The target is a type 11 methyltransferase from Leptonema illini.

Target sequence: MNLRTPWNRHYQTEKSRQLYPDENLVRLLAAARSELNPENASALDYGFGSGRHLYLLQEMRFGRIAGCEISEVACEQGRQSFPEMDLRLVTEAEITGAVITEAESKLPFDDASFDVIVCWGVLHYLSDSGRMRLLEEFSRLLTPRGLFVGTLRSNRDTHFAHSDVSDASMTLFSEEDARTLLDRFFKDVELGHMERTPIGKLDQRIAHWFFRARRS

Starting nanobody, numbered sequentially: EVQLVESGGGLVRAGGSLRLSCAASLRIPDTFGEAMGWFRQDPGKEREFVAAILLALGITSYPDSVKGRFTISKDNARNAVYLQMNNLKPEDTAVYYCAVFDFEDLFADEADYWGQGTQVTVSS

Co-folded model of the target and the binder:
Amino acid sequence: MNLRTPWNRHYQTEKSRQLYPDENLVRLLAAARSELNPENASALDYGFGSGRHLYLLQEMRFGRIAGCEISEVACEQGRQSFPEMDLRLVTEAEITGAVITEAESKLPFDDASFDVIVCWGVLHYLSDSGRMRLLEEFSRLLTPRGLFVGTLRSNRDTHFAHSDVSDASMTLFSEEDARTLLDRFFKDVELGHMERTPIGKLDQRIAHWFFRARRS
Amino acid sequence: EVQLVESGGGLVRAGGSLRLSCAASLRIPDTFGEAMGWFRQDPGKEREFVAAILLALGITSYPDSVKGRFTISKDNARNAVYLQMNNLKPEDTAVYYCAVFDFEDLFADEADYWGQGTQVTVSS
């Protein structure tokens, strides 16, 4: 009997937001659809989690879809749900910035393999050195016309900067710092900003930069 | 289905300590953004955030009201999280709930799973 894990069942319920792609990513990729030509393009979802953005890429009919994840359980679930996709387990050391060998610092894909790289909800958790290494890898993996899309946590966020919830070990980015970081590895950087207030808590803001960029 | 079972609640004098435990019935995927943690509730009020640990990276978060007094930790081998509560005050009296939720959104309405709760009572 092939038993599904509770997270697979959990992510398929209507109560889990992990089933639905982020609205801003949907709009960003839809706006770029004609230049991407998905049916003849390869896409990578770094940090695919529940697979919500793998589903998005599949619905857009990308010709090749790959993914990376640090969770062994999520990677196994993803392989069961998407048997045609190339889903790879990656080490937590790349994310934490722990000392790793050159072999461990490289993602298991060839140069210029992807026309789109999605990295949504990941970069702001990394150490400075880990983030720099990952962005360098994304630059290596993009085709010459490749598109990188992702998020960074915004310094306009009050949820983690507020005195009541101030000790999160994640990086909050100003617009200038986000642009400076991305300009080091990419060109044509365009930033958007997304924020919400939780219902009943108008003095709290949960805020992210979202962006698109091109290989330099 | 994931079931969360809390233990370790009880009665303690002000200034005392308690250690709450929460065991998950099944292994929880430790993807980016997935957290376990604790909320607490006074009768007639909303559940309020107490502590979170990002399962993938071990990053923790606390409100100022408990920072420095409470410590959350995880034990992957036991599929569990713990809340060490030190220097307890009468205002810490509440039902404490273990939850699985999104680390980026530490509000009760966003939790995907809840335990049944454990009572903590801090007497003067």
């Amino acid at each position: 009997m092939n038993l599904r894990t509770p997270w697979n069942r959990h992510y398929q319920t209507e109560k889990s937001r992990q089933l639905y792609p982020d609205e801003n990513l949907v709009r960003l990729l839809a706006a770029a659809r004609s230049e991407l030509n998905p049916e003849n393009a390869s896409a990578l979802d770094y940090g695919f989690g529940s697979g919500r953005h793998l589903y998005l890429l599949q619905e857009m009919r990308f010709g090749r879809i790959a993914g990376c994840e640090i969770s062994e359980v999520a990677c196994e679930q993803g392989r069961q749900s998407f048997p045609e996709m190339d889903l790879r387990l990656v080490t937590e050391a790349e994310i934490t910035g722990a000392v790793i060998t050159e072999a461990e610092s490289k993602l298991p894909f060839d140069d210029a393999s992807f026309d789109v790289i999605v990295c949504w909800g990941v970069l702001h958790y990394l150490s400075d050195s880990g983030r720099m290494r990952l962005l360098e890898e994304f630059s290596r993996l993009l085709t010459p016309r490749g598109l990188f899309v992702g998020t960074l946590r915004s310094n306009r966020d009050t949820h983690f900067a507020h005195s009541d919830v101030s000790d999160a070990s994640m990086t909050l980015f100003s617009e200038e710092d986000a642009r400076t970081l991305l300009d080091r590895f990419f060109k044509d950087v365009e930033l958007g900003h997304m924020e919400r207030t939780p219902i009943g808590k108008l003095d709290q803001r949960i805020a992210h930069w979202f962006f698109r960029a091109r290989r330099s | 289905e994931v079931q969360l079972v809390e233990s370790g609640g009880g009665l303690v004098r002000a200034g005392g300590s308690l250690r709450l435990s929460c065991a998950a019935s099944l292994r929880i995927p430790d993807t980016f953004g997935e957290a376990m943690g604790w909320f607490r509730q006074d009768p007639g009020k909303e559940r309020e955030f107490v502590a979170a640990i990002l399962l993938a990276l071990g990053i923790t978060s606390y409100p100022d009201s408990v920072k420095g007094r409470f410590t959350i930790s995880k034990d992957n081998a036991r599929n569990a999280v713990y809340l060490q509560m030190n220097n307890l005050k009468p205002e810490d009296t509440a039902v404490y709930y273990c939850a699985v939720f999104d680390f980026e959104d530490l509000f009760a309405d966003e939790a995907d799973y809840w335990g049944q709760g454990t009572q903590v009572t801090v007497s003067s």

Every structure here, and every verdict on binding, is computed rather than measured.

How would Pro29Asp, at a CDR1 proline resting against target Val73, change the binder's engagement? Predicted engagement is far weaker, and the starting nanobody remains the working design. No reliable pose emerges, perhaps because a charge suits this nonpolar contact poorly or the loop needs proline's rigidity.

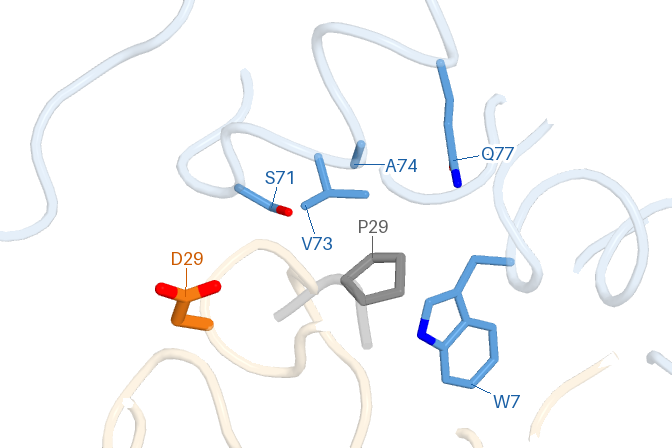
Pro29Asp laid onto the earlier pose, with the old side chain gray, the new one orange, and target residues including Val73 and Gln77 blue. In every panel, a dashed line is a polar contact in that particular model; the text counts only contacts that most of the models share.

Binder Leu54 in CDR2 touches target Tyr125, while Phe107 in CDR3 meets target His159, Pro198, Lys201 and Gln204. Is Leu54Phe with Phe107Thr an improvement? No, it is predicted to be a large step backward, with no dependable pose. Crowding at 54 or lost aromatic surface at 107 could be responsible.

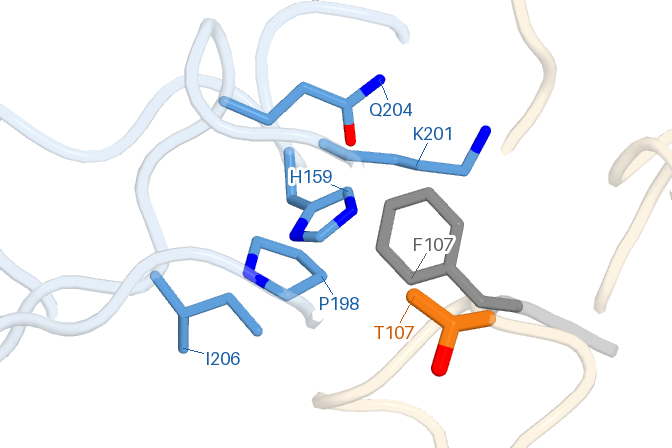
Phe107Thr beside target His159, Pro198, Lys201 and Gln204.

What happens to complex formation with Asp102Glu and Phe103Tyr, where the aspartate pairs with target Arg17 and the phenylalanine lies against target Phe160 and Met170? It is predicted to be strongly disfavored. Both substitutions are conservative, adding a methylene and a hydroxyl, and without a convincing pose neither can be singled out.

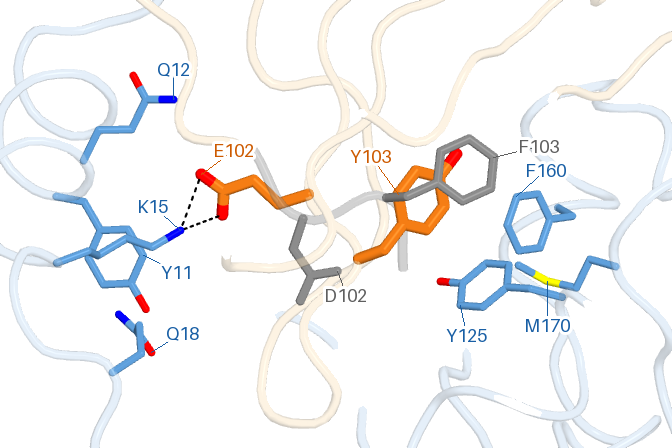
Asp102Glu and Phe103Tyr near target Gln18, Phe160 and Met170.

Binder Thr31 touches target Gly49 and Glu69, and binder Phe107 occupies the patch around target Pro198. Does a design with Thr31Ser and Phe107Trp bind less well? No, it is predicted to bind better, and becomes the working design. Ser31 only grazes the target, while Trp107 keeps phenylalanine's partners. Binder Asp102 trades its salt bridge to target Arg17 for a hydrogen bond to target Gln18. The larger ring may cover its patch better, though either substitution could supply the gain.

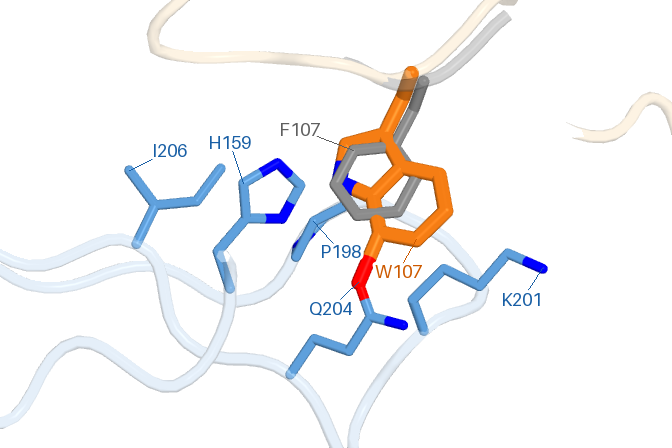
Phe107Trp among target His159, Pro198, Lys201 and Gln204.

Binder Asp30 hydrogen-bonds to target Ser71 through backbone and side chain, while Ala56 just brushes target Ile70 and Glu92. Would Asp30Thr with Ala56Met bind better or worse? Worse, by prediction. Thr30 keeps both bonds and Met56 settles against target Ile70 and Ser71, but binder Glu104 loses its hydrogen bond to target Tyr125. Disturbance elsewhere may outweigh the new packing.

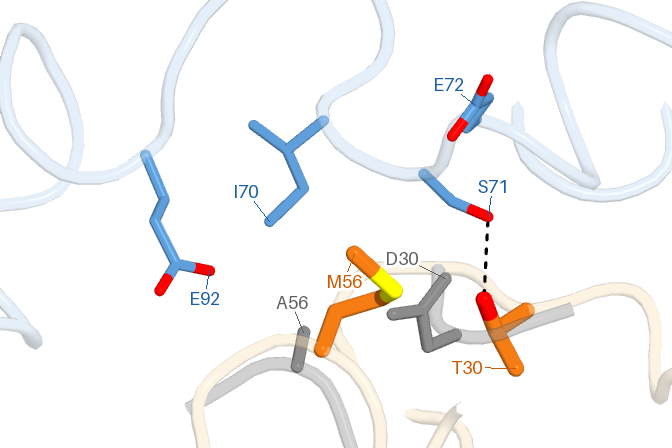
Asp30Thr and Ala56Met with target Ile70, Ser71 and Glu92.

Would the binder hold on more firmly with Phe103Leu, replacing the ring that meets target Phe160 and Met170? No, its predicted grip is weaker. Leu103 still touches target Phe160 and adds a backbone hydrogen bond to target His159, but no longer reaches the methionine. A broad, flat ring probably fills this space better.

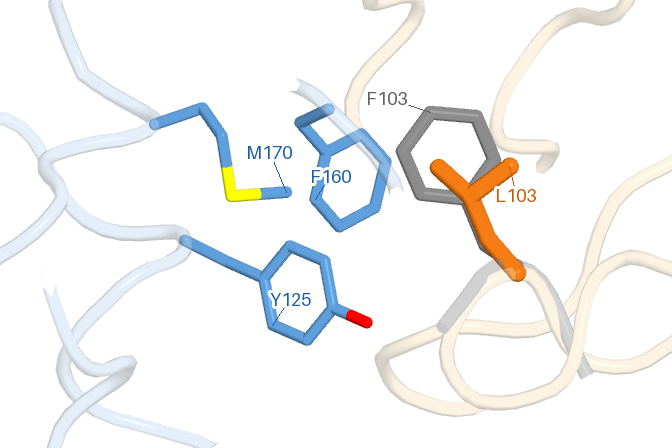
Phe103Leu beside target Tyr125, Phe160 and Met170.

Binder Arg27 forms a salt bridge with target Glu72 and leans on target Val73. How would Arg27Trp change engagement? It weakens it in the model. Tryptophan retains the valine contact but cannot pair with the glutamate, suggesting that the positive charge is useful.

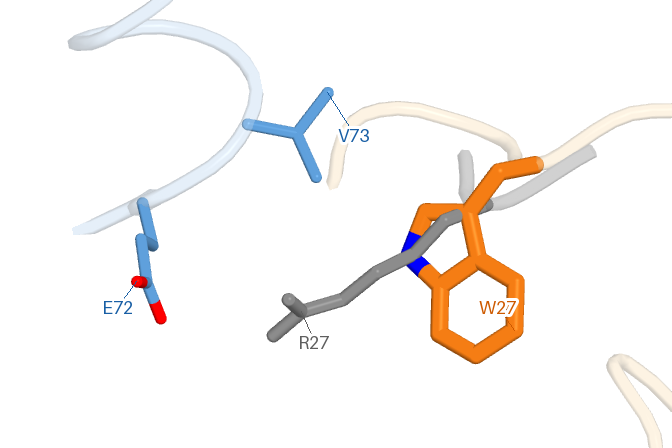
Arg27Trp next to target Glu72 and Val73.

Binder Phe32 nestles among target Tyr46, Gly47, Ile70, Val122 and Tyr125, while Asp112 in CDR3 touches target Ser16 and pairs with target Arg17. Is Phe32Leu with Asp112Asn an improvement? No, it is a predicted step backward. Leu32 keeps only target Val122 and Tyr125, and Asn112 touches the arginine without a salt bridge. An underfilled pocket and the missing charge could both contribute.

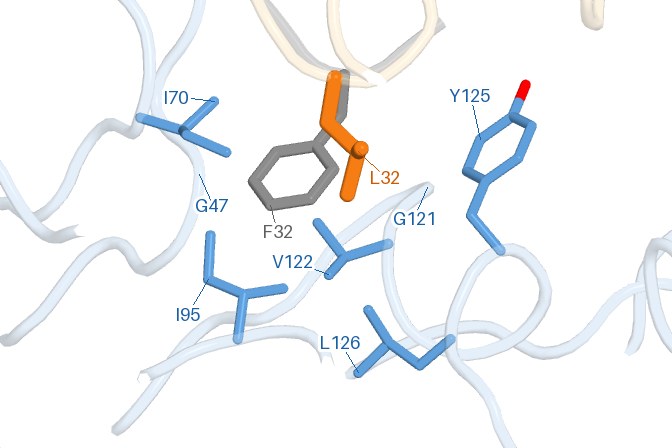
Phe32Leu among target Gly47, Ile70, Val122 and Tyr125.

What does Asp30Thr alone do to complex formation, at the residue bonded to target Ser71? Formation is predicted to be strongly disfavored, and no trustworthy pose appears. Threonine's branched side chain may sit awkwardly in this loop, but the contacts do not explain why the setback was milder alongside Ala56Met.

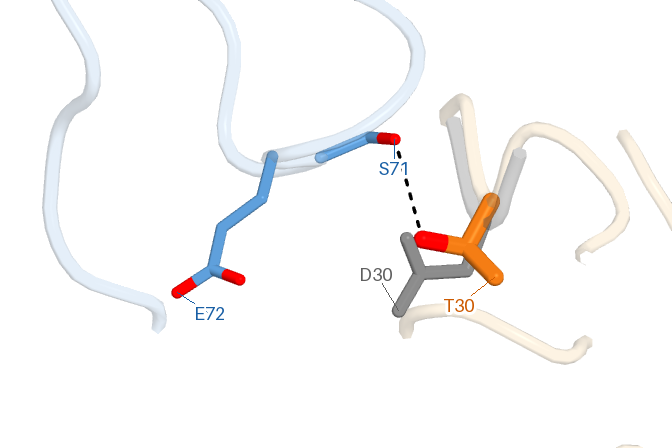
Asp30Thr beside target Ser71 and Glu72.

Binder Ile59 in CDR2 touches target Asp167, and Tyr113 in CDR3 touches target Lys15. Does a design with Ile59Val and Tyr113Asn bind less well? No, predicted binding is about the same, and the working design stays. Val59 meets target Ser169, while Asn113 has no consistent partner. The tyrosine seems dispensable, and valine may be nonpolar enough to stand in for isoleucine.

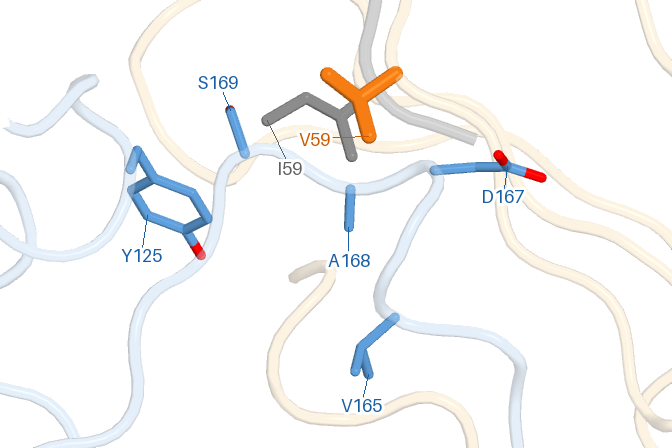
Ile59Val near target Asp167, Ala168 and Ser169.

Binder Glu104 hydrogen-bonds to target His124, Tyr125 and His208 and forms a salt bridge with target Arg153. Would Glu104Tyr bind better or worse, combined with Arg27Trp at the arginine paired with target Glu72? Far worse, the prediction says, with no credible pose. Arg27Trp alone was less damaging, so Glu104Tyr probably adds to the harm by putting a bulky, neutral ring into a polar site suited to a carboxylate.

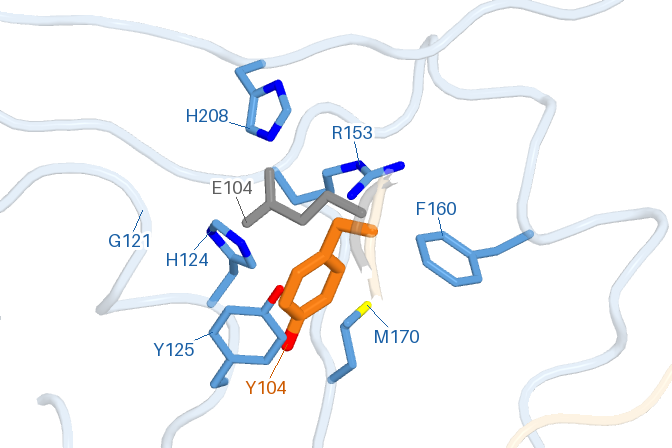
Glu104Tyr laid onto the earlier pose, with target His124, Tyr125, Arg153 and His208.

Would the binder hold more firmly with Leu54Ile and Leu57Phe, at CDR2 leucines that both touch target Tyr125? Yes, it is predicted to, and both substitutions join the working design. Ile54 keeps the tyrosine contact, while Phe57 spreads across target Ile95, Tyr125 and Leu126. Fuller coverage of this hydrophobic patch is a plausible cause, though neither substitution is tested alone.

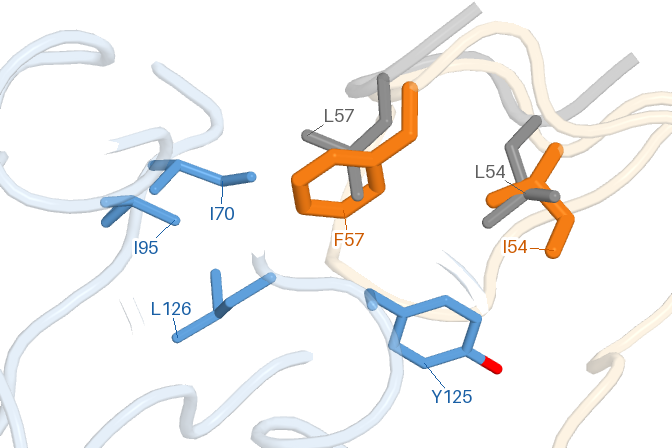
Leu54Ile and Leu57Phe with target Ile70, Ile95, Tyr125 and Leu126.

How would Asp30Ser change engagement, given the aspartate's backbone and side-chain hydrogen bonds to target Ser71? It strengthens predicted engagement and is carried forward. Ser30 keeps only the backbone bond, while binder Asp105 gains a hydrogen bond to target Gln18. The local contacts do not explain the gain, but a small, neutral residue without threonine's branching may let the loop settle better.

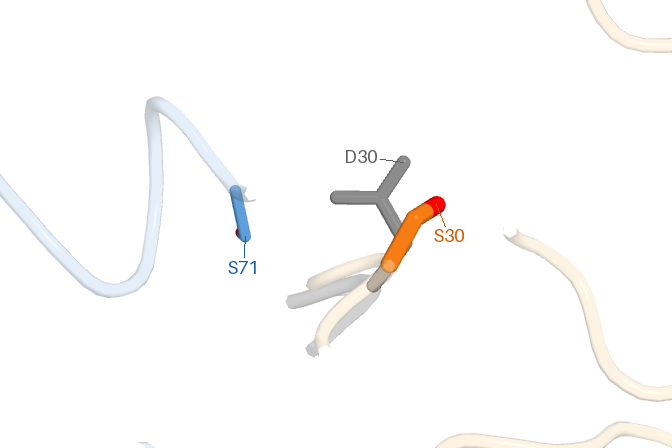
Asp30Ser beside target Ser71.

In CDR3, Asp105 bonds to target Gln18 and forms a salt bridge with target Arg196, while Ala108 scarcely reaches target Lys201. What do Asp105Ile and Ala108Phe do to complex formation? It is predicted to be roughly unaffected, so neither is kept. Ile105 retains a backbone hydrogen bond to the arginine and rests against target Gln18 and Arg52, while Phe108 meets target His159. New packing may offset the lost salt bridge.

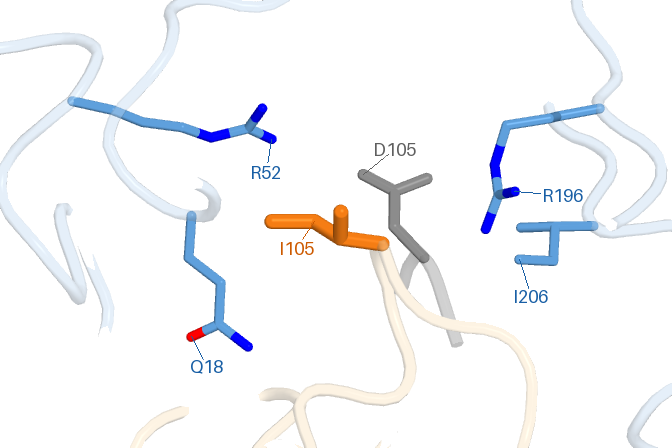
Asp105Ile among target Gln18, Arg52 and Arg196.

Binder Pro29 sits against target Val73, and Ile59 now touches target Tyr125, Ala168, Ser169 and Met170. Does a design with Pro29Ala and Ile59Thr bind less well? Yes, far less well by prediction, and the pose shifts. Ala29 still meets the valine, but Thr59 keeps only target Ala168. A looser CDR1, a more polar residue at 59, or both may be responsible.

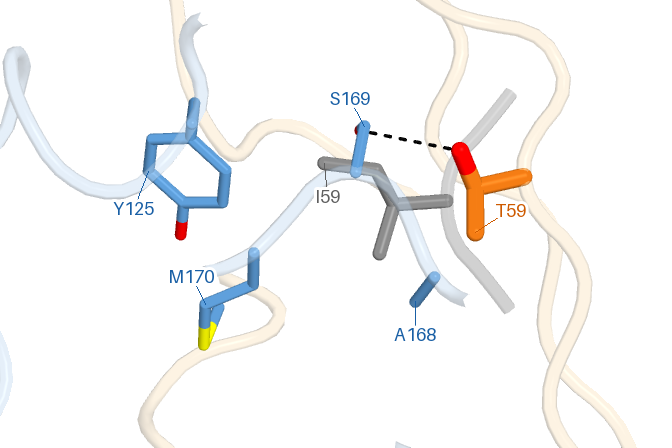
Ile59Thr near target Tyr125, Ala168, Ser169 and Met170.

The best design overall carries Asp30Ser, Thr31Ser, Leu54Ile, Leu57Phe and Phe107Trp. It is predicted to bind far better than the starting nanobody, with moderate confidence in the modelled interface.

Final sequence: EVQLVESGGGLVRAGGSLRLSCAASLRIPSSFGEAMGWFRQDPGKEREFVAAIILAFGITSYPDSVKGRFTISKDNARNAVYLQMNNLKPEDTAVYYCAVFDFEDLWADEADYWGQGTQVTVSS

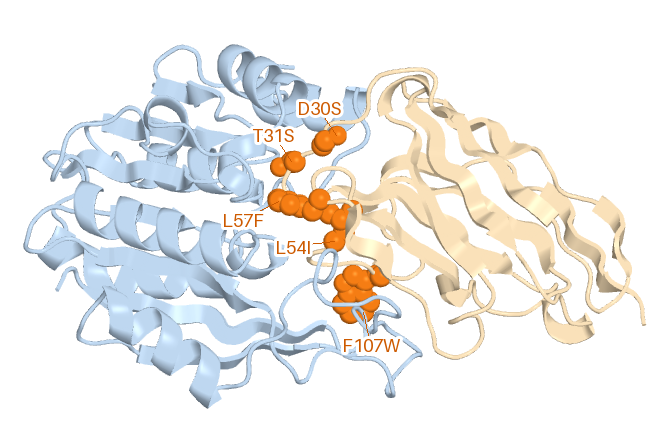
The final complex, with the target pale blue, the binder pale orange and the substituted side chains as orange spheres.

Against this target, the predictions favor hydrophobic packing around a charged anchor. Binder Glu104 appears to be that anchor, engaging target His124, Tyr125, Arg153 and His208. Around target Tyr125, the favored binder has aromatic rings at 32 and 57 and aliphatic side chains at 54 and 59. Its Phe103 meets target Phe160, and its Trp107 lies along target Arg196, Thr197 and Pro198. In CDR1, the predictions favor arginine at 27 opposite target Glu72, proline at 29 and serine at 30, with serine at 31 succeeding in company with Trp107.

They argue against tryptophan at 27, threonine at 30 and leucine at 103, and every design that replaces Pro29, Phe32 or Glu104 fares worse, though mostly with a second substitution present. Binder positions 105, 108 and 113 look more forgiving, on the evidence of paired substitutions.